# Covering the Edge of a BLUF Domain: A Residue-by-Residue Workshop

## The surface being covered

The binder lies over a patch where strands, helices and loops of the target meet. Greasy residues sit there among many acidic ones, so a binder needs both nonpolar contact and well-placed charge. The target is a BLUF domain-containing protein from bacteria; BLUF domains are known as flavin-based sensors of blue light. Everything here, poses and outcomes alike, is computed from predicted structures, and nothing has been measured at the bench.

Target sequence: MTSDESVGDLVHYIYASAATEEFTPEELDELLSVARWNNEELGVTGMLLYEKGSFFQILEGRPEVVGPLYEKISADKRHSKLIKLIFEPIEARSFANWSMGRAAVSTKQLSEIEGLNDFFQSGRCFTELDDGRAKKLLQSFKEGRWRAAIGE

Starting binder, 87 residues: QSNEPIKLEFPVKRPDMEIEANGFLYPNGSVKALAEVKENGERKYYTMRFKYDGENLEPIEYDSDLPEDILELIIEKLLEAIKEALQ

Structure prediction before any mutation:
């Protein structure tokens, strides 16, 4: 097969950002509600972590949807220090059940994640993640105990 | 004895064009790649699939609007990345 208009691959876009102001629980719920609505319309799935004024977000979907969605998000003035961590093909969605899932985890719980103990214990936020640590954080929520913490 | 995919990535910068490609070489020789092409202030996203036979990449599937010169460049750079990653 040399070319095919029907090729529909999946990608994930993983990024971190700093909130311009810390979110209250109510403000976070509102942000999630809007994100879930938009993602459902676009066929996007994913998850979000929020801790101490920073976000770690994963978007899954078709590249021609996810790429422009990230660019739209990056122009949003409600956050700063947007850090693109990973943008790559995937074989299947990891968070297919959620248009935007959220794991309500504390700094203490994040410090218990294998391979990330010292990172979160030192008080570093998601915008300070490197690719390797971002991959470990992603892997922690794909299955097992940490995945079970994801809800809507 | 690792069965993990090998990560492949390369940026290409030209005066009016930038290409960022990210992909994987899987243990069975399958290669899947995503290219973000920036040209004249526009961004376009292309997906591609190849088969690596140990020497060359055979195109299996790719977006019909992917320009041939970009496809050829991506194949060249992917082969370089694969050979470097394997030795």
């Amino acid at each position: 097969m040399t070319s095919d208009e029907s090729v529909g691959d999946l990608v994930h876009y993983i990024y971190a950002s700093a909130a311009t102001e810390e979110f209250t629980p109510e403000e976070l719920d509102e942000l999630l509600s809007v994100a879930r609505w938009n993602n459902e319309e676009l066929g996007v799935t994913g998850m979000l972590l929020y801790e101490k004024g920073s976000f770690f977000q994963i978007l899954e979907g078709r590249p021609e949807v996810v790429g422009p969605l990230y660019e739209k998000i990056s122009a949003d003035k409600r956050h700063s220090k947007l850090i693109k961590l990973i943008f790559e093909p995937i074989e299947a969605r990891s968070f297919a059940n959620w248009s935007m899932g959220r794991a309500a985890v504390s700094t203490k719980q994040l410090s218990e994640i294998e391979g990330l103990n010292d990172f979160f214990q030192s008080g570093r936020c998601f915008t300070e993640l490197d690719d390797g640590r971002a991959k470990k954080l992603l892997q922690s929520f794909k299955e097992g105990r940490w995945r079970a913490a994801i809800g809507e | 004895q690792s069965n993990e995919p090998i990560k492949l990535e390369f940026p290409v910068k030209r005066p009016d064009m930038e290409i960022e490609a990210n992909g994987f070489l899987y243990p069975n020789g399958s290669v899947k790649a995503l290219a973000e092409v920036k040209e004249n202030g526009e961004r376009k996203y292309y997906t591609m699939r190849f088969k690596y036979d140990g020497e060359n990449l055979e195109p299996i599937e790719y977006d019909s609007d992917l320009p041939e010169d970009i496809l050829e460049l991506i194949i060249e750079k992917l082969l370089e990345a694969i050979k470097e990653a394997l030795q």

On the target, the patch includes Val11, Pro63, Phe87 and Pro89, with acids at Asp9, Glu64, Glu71, Glu88 and Glu91. The binder meets it mainly with a sheet. Leu34 and Tyr45 supply much of the nonpolar contact, Asn22 hydrogen-bonds to the backbone of the target's Phe87, and several lysines and arginines face the acids. Each variant below is compared with the running best at that point.

## The loop after the fifth strand

What happens if Asp63, in the loop after the binder's fifth strand, becomes lysine (D63K)?

Predicted binding is stronger, and D63K joins the running best. Asp63 had no lasting contact with the target, whereas Lys63 forms a salt bridge with the target's Glu64. A likely reason is charge: a positive side chain suits an acidic neighbor better than a negative one does. The binder's Leu34 gives up its contact with the target's Pro63 along the way.

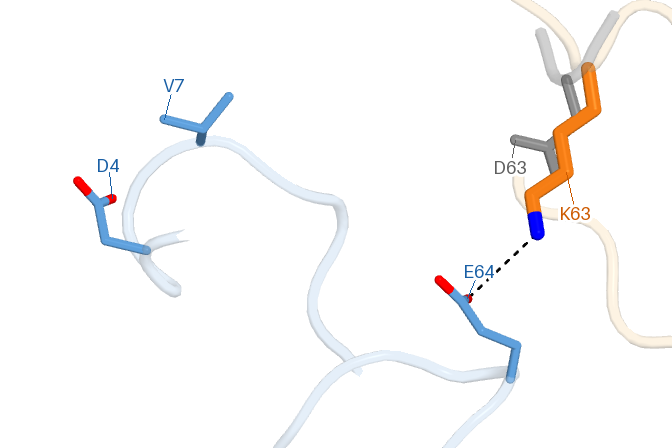
Close-up of D63K, with the old side chain in gray, the new one in orange and the target's Asp4, Val7 and Glu64 in blue. Only one of the repeated predictions is pictured each time, with dashes for its possible hydrogen bonds; a bond that most other predictions lack is treated as absent in the text.

## Across the middle strands

Can three replacements on neighboring strands, F24L, K32R and R43Q, be made together?

This variant is expected to be a weaker binder, and the running best stays as it was. Leu24 still touches the target's Glu88, as Phe24 did. Lys32 had a salt bridge with Glu91 and a hydrogen bond to the backbone of Ile90; Arg32 keeps only the contact with Pro89. Gln43 loses Arg43's salt bridge with Glu71. Elsewhere, the binder's Lys7 trades Glu88 for Asp131. The lost charge pairs probably matter, but the three replacements can't be separated.

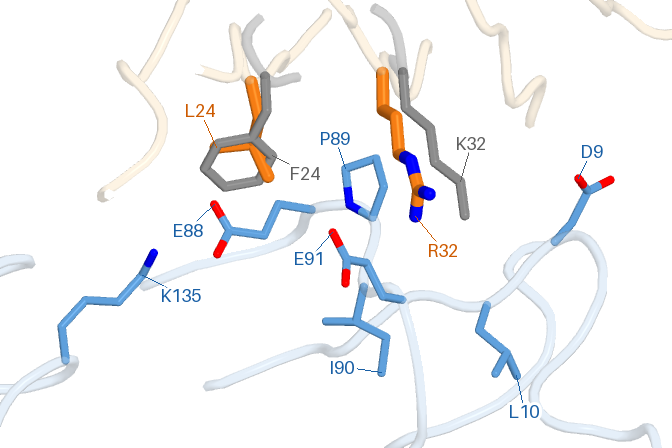
Close-up of F24L and K32R, with the target's Asp9, Leu10, Glu88, Pro89, Ile90, Glu91 and Lys135.

What about the end of the sheet, where I60T and E61S on strand five are joined by S64K in the next loop?

Predicted binding is about the same, so nothing is carried forward. None of the three original side chains has a steady contact with the target, and none of the new ones finds one. That absence is probably why the design tolerates changes in size, polarity and charge here.

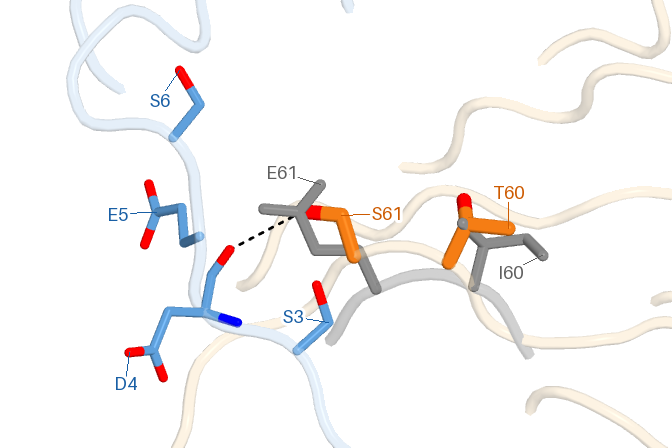
Close-up of I60T and E61S, with the target's Ser3, Asp4, Glu5 and Ser6.

Do smaller or reshaped side chains suit strands two and three, with E20D, K32T and L34I introduced together?

The combination is computed to be unfavorable, and it is set aside. Asp20 does gain a salt bridge with the target's Lys84, which Glu20 only grazed. But Thr32, though it hydrogen-bonds to Glu88, gives up Lys32's links to Ile90 and Glu91, and Ile34 loses Val11 and Glu88 while keeping Phe87 and Pro89. The whole pose also shifts, and the binder's Asn22 loses its hydrogen bond to the backbone of Phe87. Threonine's lack of charge may be part of the cause, though the shift makes any single explanation doubtful.

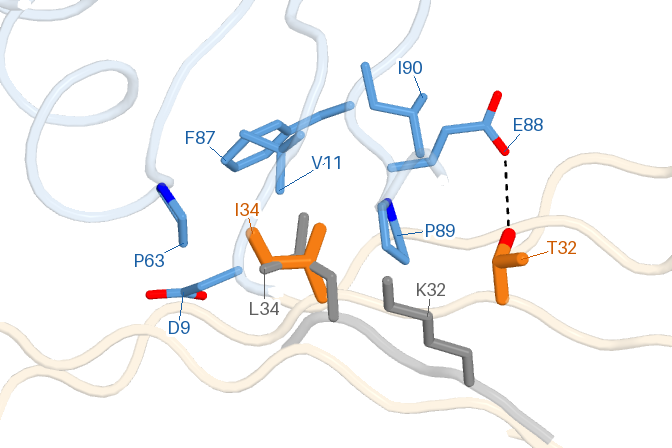
Close-up of K32T and L34I, with the target's Asp9, Val11, Pro63, Phe87, Glu88, Pro89 and Ile90.

And if the nonpolar surface is rearranged instead, with L34V on strand three, T47M on strand four and E61S on strand five?

This variant is expected to be a stronger binder, and all three replacements enter the running best beside Lys63. Val34 keeps every target contact Leu34 had: Val11, Phe87, Glu88 and Pro89. Met47 gives up Thr47's hydrogen bond to Asp9 but still rests on Asp9 and Pro63, and it adds Pro89. Ser61 just grazes Asp4, and the binder's Tyr45 gains a hydrogen bond to Glu71. Methionine's longer nonpolar side chain plausibly suits the prolines, but no variant tests it alone.

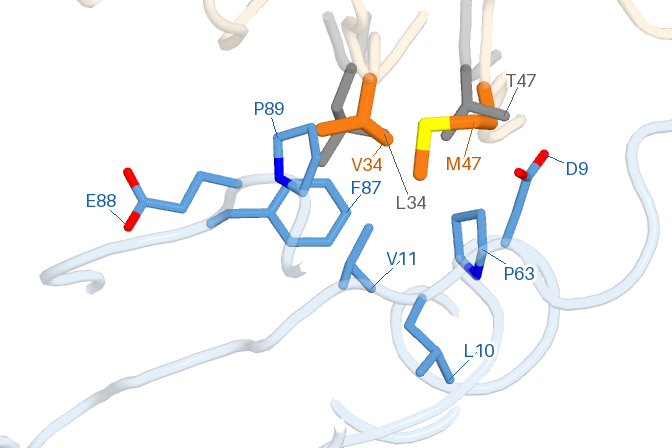
Close-up of L34V and T47M, with the target's Asp9, Leu10, Val11, Pro63, Phe87, Glu88 and Pro89.

## Strand two and its neighbors

Could Asn22, in the middle of strand two, be exchanged for a greasy methionine (N22M)?

Predicted binding is far weaker, and the running best keeps its asparagine. Asn22 hydrogen-bonds to the backbone of the target's Phe87 and lies against both Phe87 and Glu88. Met22 holds on to Glu88 alone. Since this is a single replacement, the loss belongs to it, and the likely reason is that methionine's nonpolar side chain cannot replace asparagine's hydrogen bond.

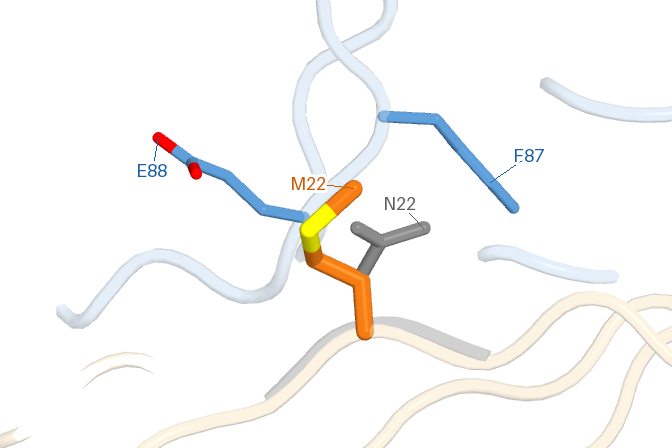
Close-up of N22M, with the target's Phe87 and Glu88.

Would aromatic bulk at the same position fare differently, when N22F comes with Y45H on strand four and Y62D in the loop after strand five?

The trio is expected to hurt, by a large margin, and it is not kept. Phe22 has no steady contact with the target at all. His45 gains a hydrogen bond to Tyr13 but loses Pro63, Pro68 and the hydrogen bond to Glu71. Tyr62's backbone had been hydrogen-bonded to the backbone of Asp4, and that link disappears with Asp62. The pose shifts too, costing the salt bridge between the binder's Lys7 and Glu88. The loss of Asn22's polar group fits the previous result, though the other two replacements may contribute.

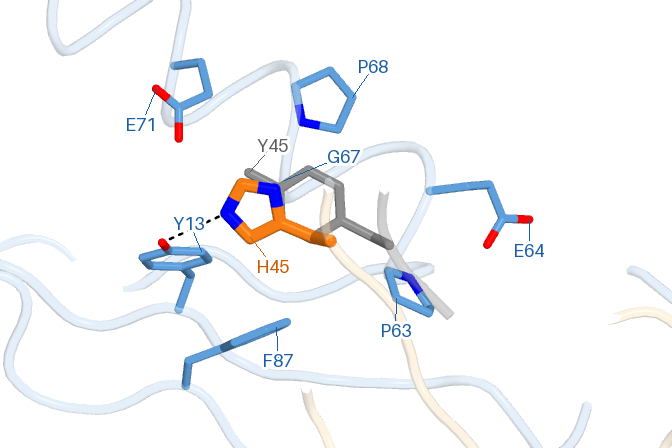
Close-up of Y45H, with the target's Tyr13, Pro63, Glu64, Gly67, Pro68, Glu71 and Phe87.

Does extra positive charge help on this acidic surface, if Y26R on strand two and Y62R in the loop are combined with F24L?

It does not: this variant is computed to be highly unfavorable, and the running best is unchanged. Arg26 does form a salt bridge with the target's Glu91, where Tyr26 had a hydrogen bond. Yet the binder's Lys32 loses its own salt bridge with that same glutamate, so one charge pair seems merely to replace another. Leu24 leaves Glu88 and touches Pro89 and Ile90, while the backbone link between Tyr62 and Asp4 is gone. Which replacement costs most remains open.

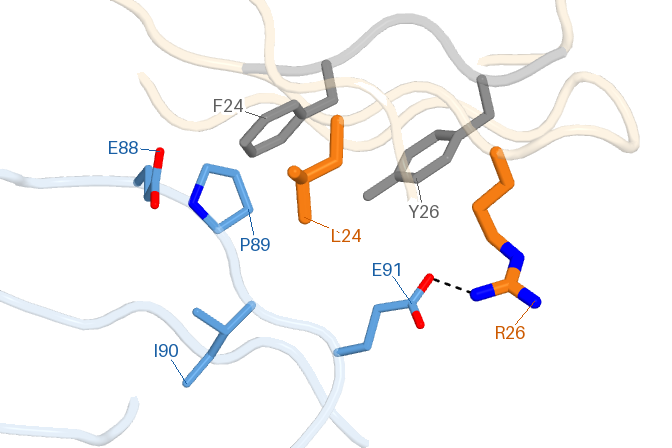
Close-up of F24L and Y26R, with the target's Glu88, Pro89, Ile90 and Glu91.

## The outer loop and the strand-four rim

Does Ser64, beside Lys63 in the loop, gain anything by becoming a second lysine (S64K)?

Predicted binding hardly changes, and serine stays. Ser64 has no steady partner on the target, and Lys64 only grazes Met1. Without an acid to pair with, the added charge probably has little to do.

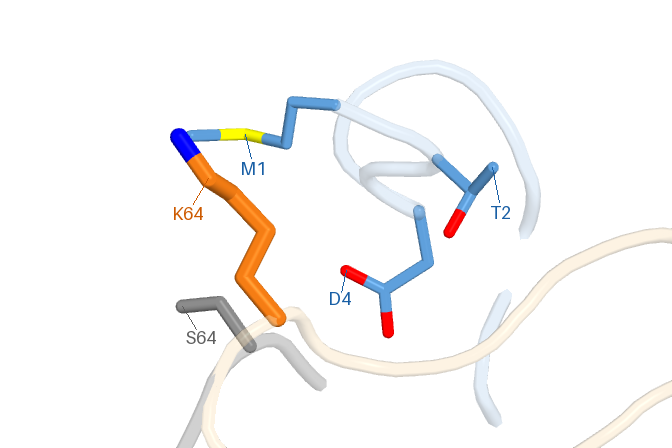
Close-up of S64K, with the target's Met1, Thr2 and Asp4.

On strand four, is Arg43 any better or worse as a lysine (R43K)?

The two are predicted to bind about equally well, so the arginine remains. Arg43 lies against the target's Glu71, and Lys43 forms a salt bridge with it. The binder's Glu36 also picks up contact with Phe87. Both side chains carry a positive charge to the same acid, which probably explains the even result.

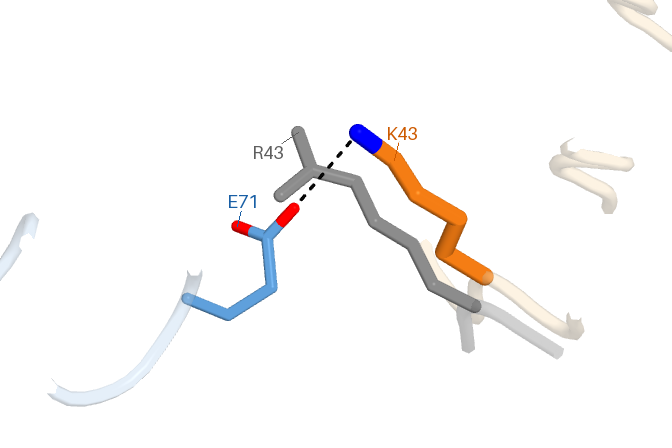
Close-up of R43K, with the target's Glu71.

What if Ser64 becomes a neutral, polar asparagine instead (S64N)?

Again there is no real change in predicted binding, and the running best stands. Neither Ser64 nor Asn64 makes a steady contact with the target, so a modest change in size probably goes unnoticed.

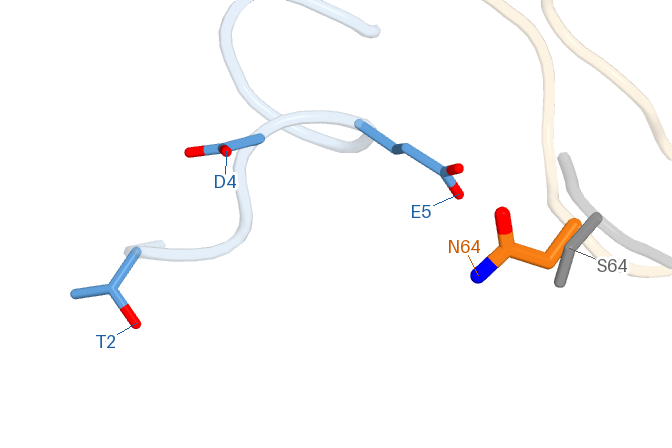
Close-up of S64N, with the target's Thr2, Asp4 and Glu5.

## The nonpolar center and its charged edge

How does the center respond to V34I on strand three, with Y45R and R49W on strand four?

This variant is expected to be a much weaker binder, and it is dropped. In the running best, Val34 covers Val11, Phe87, Glu88 and Pro89; Tyr45 spans Pro63, Gly67, Pro68, Glu71 and Phe87; and Arg49 forms a salt bridge with Asp9. The model cannot place the variant reliably, so its new contacts can't be read. Losing the aromatic ring at position 45 may well hurt, but the contacts do not show which replacement is responsible.

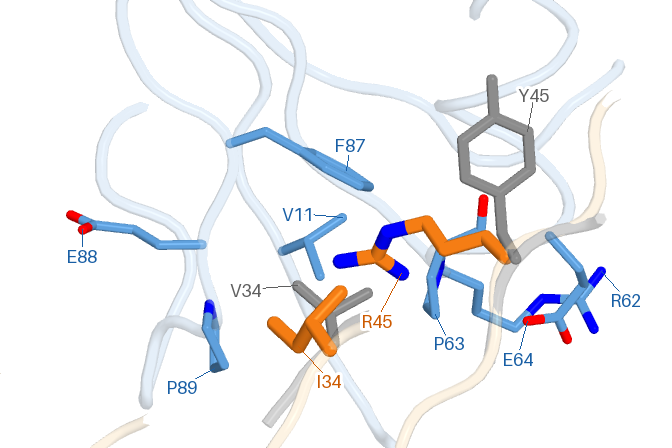
Close-up of V34I and Y45R, with the variant laid onto the earlier design's pose and the target's Val11, Arg62, Pro63, Glu64, Phe87, Glu88 and Pro89.

Can position 34 return to leucine (V34L) while the loop takes K63S and S64K?

Predicted binding is weaker, and the running best holds. Leu34 touches the same four target residues as Val34, so its contacts do not account for the drop. Ser63 loses the light touch that Lys63 had on Glu64, and the binder's Tyr45 loses its hydrogen bond to Glu71. Lys64 finds no steady partner. Removing the positive charge at position 63 is a plausible cause, in line with the gain from D63K, but V34L cannot be excluded.

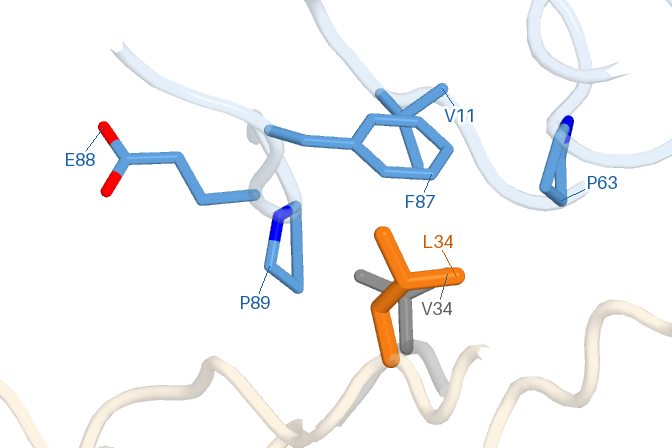
Close-up of V34L, with the target's Val11, Pro63, Phe87, Glu88 and Pro89.

Farther along strand four, must Arg49 be an arginine, or will lysine do (R49K)?

Lysine is predicted to do just as well, with no gain that would displace the running best. Either side chain forms a salt bridge with the target's Asp9. Keeping the positive charge seems to be enough here.

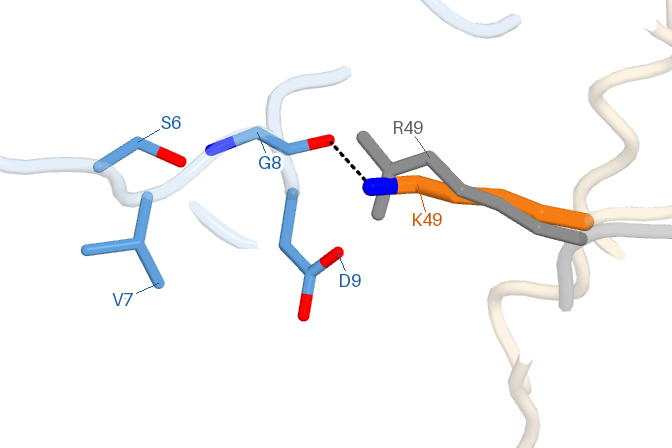
Close-up of R49K, with the target's Ser6, Val7, Gly8 and Asp9.

## Aromatic positions on strands two and four

What do Y26E on strand two, A33D on strand three and Y45F on strand four do together?

They are expected to hurt badly, and none is retained. Glu26 places a negative charge near the target's Glu91, where Tyr26 had a hydrogen bond; that repulsion is a likely contributor. Asp33 grazes Pro89 just as Ala33 did. Phe45 keeps Pro63, Gly67, Pro68 and Phe87 but loses both its contact and its hydrogen bond with Glu71. The three effects stay entangled.

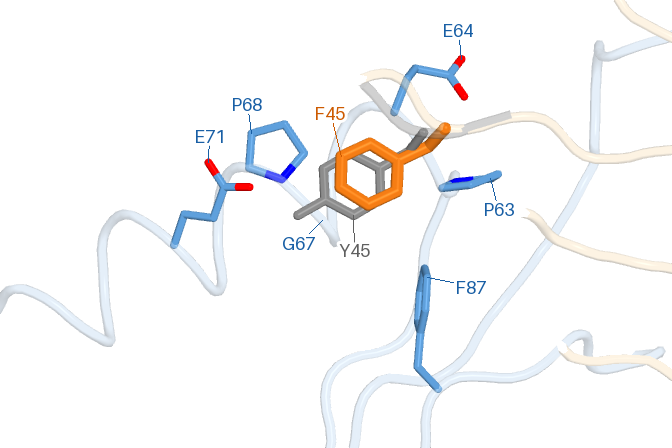
Close-up of Y45F, with the target's Pro63, Glu64, Gly67, Pro68, Glu71 and Phe87.

Is Phe24, also on strand two, replaceable by the flexible, nonpolar methionine (F24M)?

Predicted binding is much weaker, and phenylalanine stays. Phe24 lies against Glu88 and Pro89, while Met24 keeps only Pro89. The binder's Glu20 gains a salt bridge with Lys84, which evidently does not make up for the change. The loss of the aromatic ring is the likely reason, though one missing contact does not fully explain so large a drop.

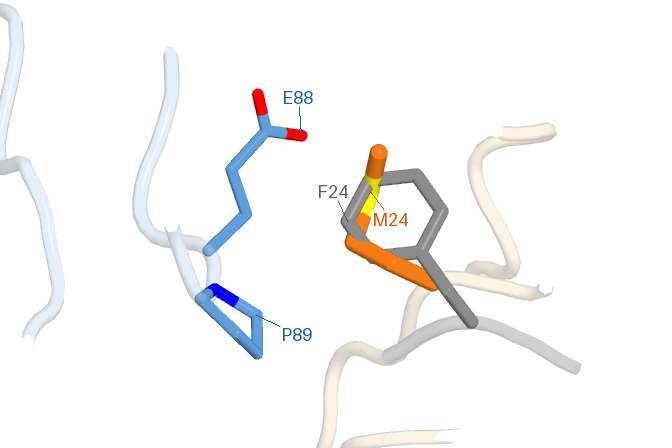
Close-up of F24M, with the target's Glu88 and Pro89.

## The far end of the sheet and the helix

Does the charge at the binder's far end matter, if E55K in a loop, E58V on strand five and S64K are made together?

Predicted binding is essentially level, and the running best is kept. None of the three positions has a steady contact with the target, before or after. Distance from the target is the simplest explanation.

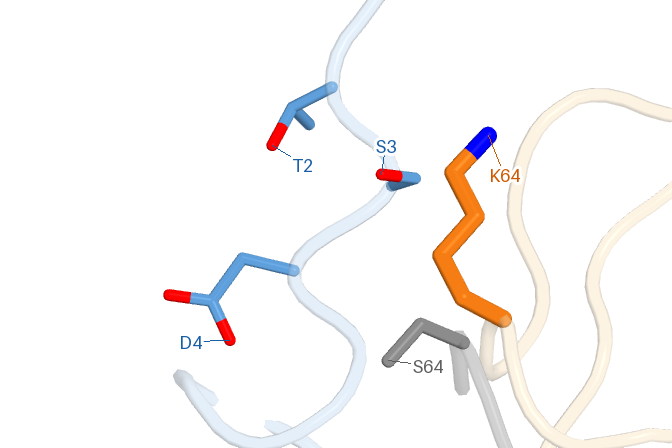
Close-up of S64K, with the target's Thr2, Ser3 and Asp4.

And in the binder's helix, can the greasy Ile75 become a polar threonine (I75T)?

This replacement is computed to be neither favorable nor unfavorable, so isoleucine remains. Neither side chain has a steady contact with the target, which fits the flat result.

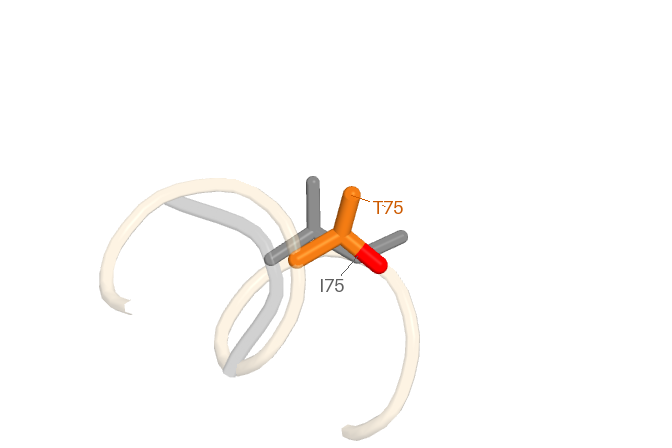
Close-up of I75T, with no target residue near enough to be drawn.

## Three strands at once

What if strands two, three and four all change together, through N22F, E36Y and Y45Q?

Predicted binding is far weaker, and the running best stands. The model gives no trustworthy placement for this variant, so only the old contacts can be discussed. Asn22 hydrogen-bonds to the backbone of Phe87, Glu36 forms a salt bridge with Lys84 despite lying close to Glu71, and Tyr45 covers a broad stretch of the target. The loss of Asn22's polar group probably contributes, as N22M alone is costly, but the shares of the other two are unknown.

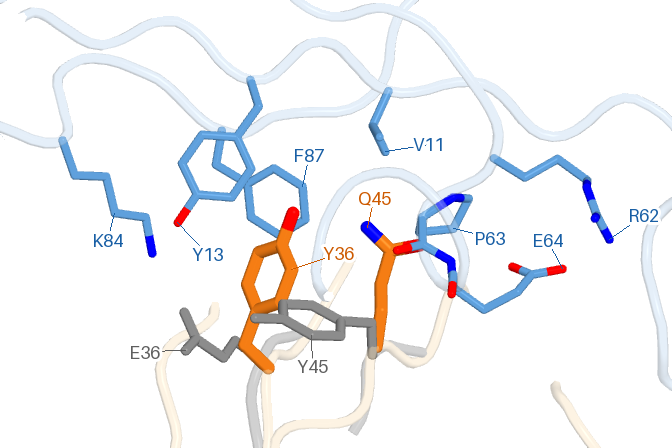
Close-up of E36Y and Y45Q, with the variant laid onto the earlier design's pose and the target's Val11, Tyr13, Arg62, Pro63, Glu64, Lys84 and Phe87.

## The design that comes out on top

The overall best is the variant that brought in L34V, T47M and E61S on top of D63K. It is predicted to bind far more strongly than the starting design.

Final binder: QSNEPIKLEFPVKRPDMEIEANGFLYPNGSVKAVAEVKENGERKYYMMRFKYDGENLEPISYKSDLPEDILELIIEKLLEAIKEALQ

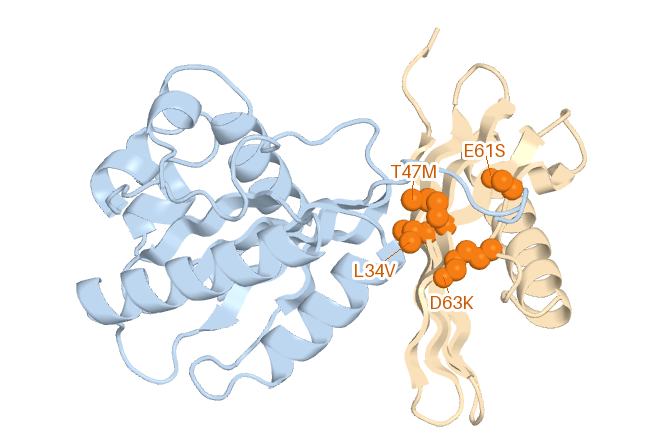
The whole final complex, with the target in pale blue, the binder in pale orange and the side chains that differ from the start as orange spheres.

## What this target wants from a binder

The predictions favor a polar side chain at position 22 that can hydrogen-bond to the backbone of the target's Phe87. Asparagine does this; methionine alone is very costly, and phenylalanine appears only in much weaker combinations. Position 24 favors an aromatic ring against Glu88 and Pro89, since methionine alone is a large loss and leucine appears only in weaker variants.

Tyrosine looks best kept at position 45, where it spans Pro63 to Phe87 and can reach Glu71. Every replacement there came with others, so its own share is uncertain. The same caution applies to Tyr26 beside Glu91 and to Tyr62, whose backbone meets Asp4.

Around the rim, positive charge should face the target's acids. Arginine and lysine are interchangeable at position 43 near Glu71 and at position 49 near Asp9, and lysine at position 63 helps beside Glu64. Lysine at position 32 seems worth keeping for Glu91, though it was only ever changed in company. Charge needs a partner: a lysine at position 64 adds nothing.

Position 34 calls for a nonpolar side chain. Valine sits in the best design, but its advantage over leucine is not isolated, nor is that of methionine at position 47. What to avoid is clearer: acids beside the target's acids, greasy replacements for Asn22, and the hope that a new salt bridge with Lys84 will rescue a disturbed center. Positions without steady target contact, such as 64 and 75, offer freedom but little predicted gain.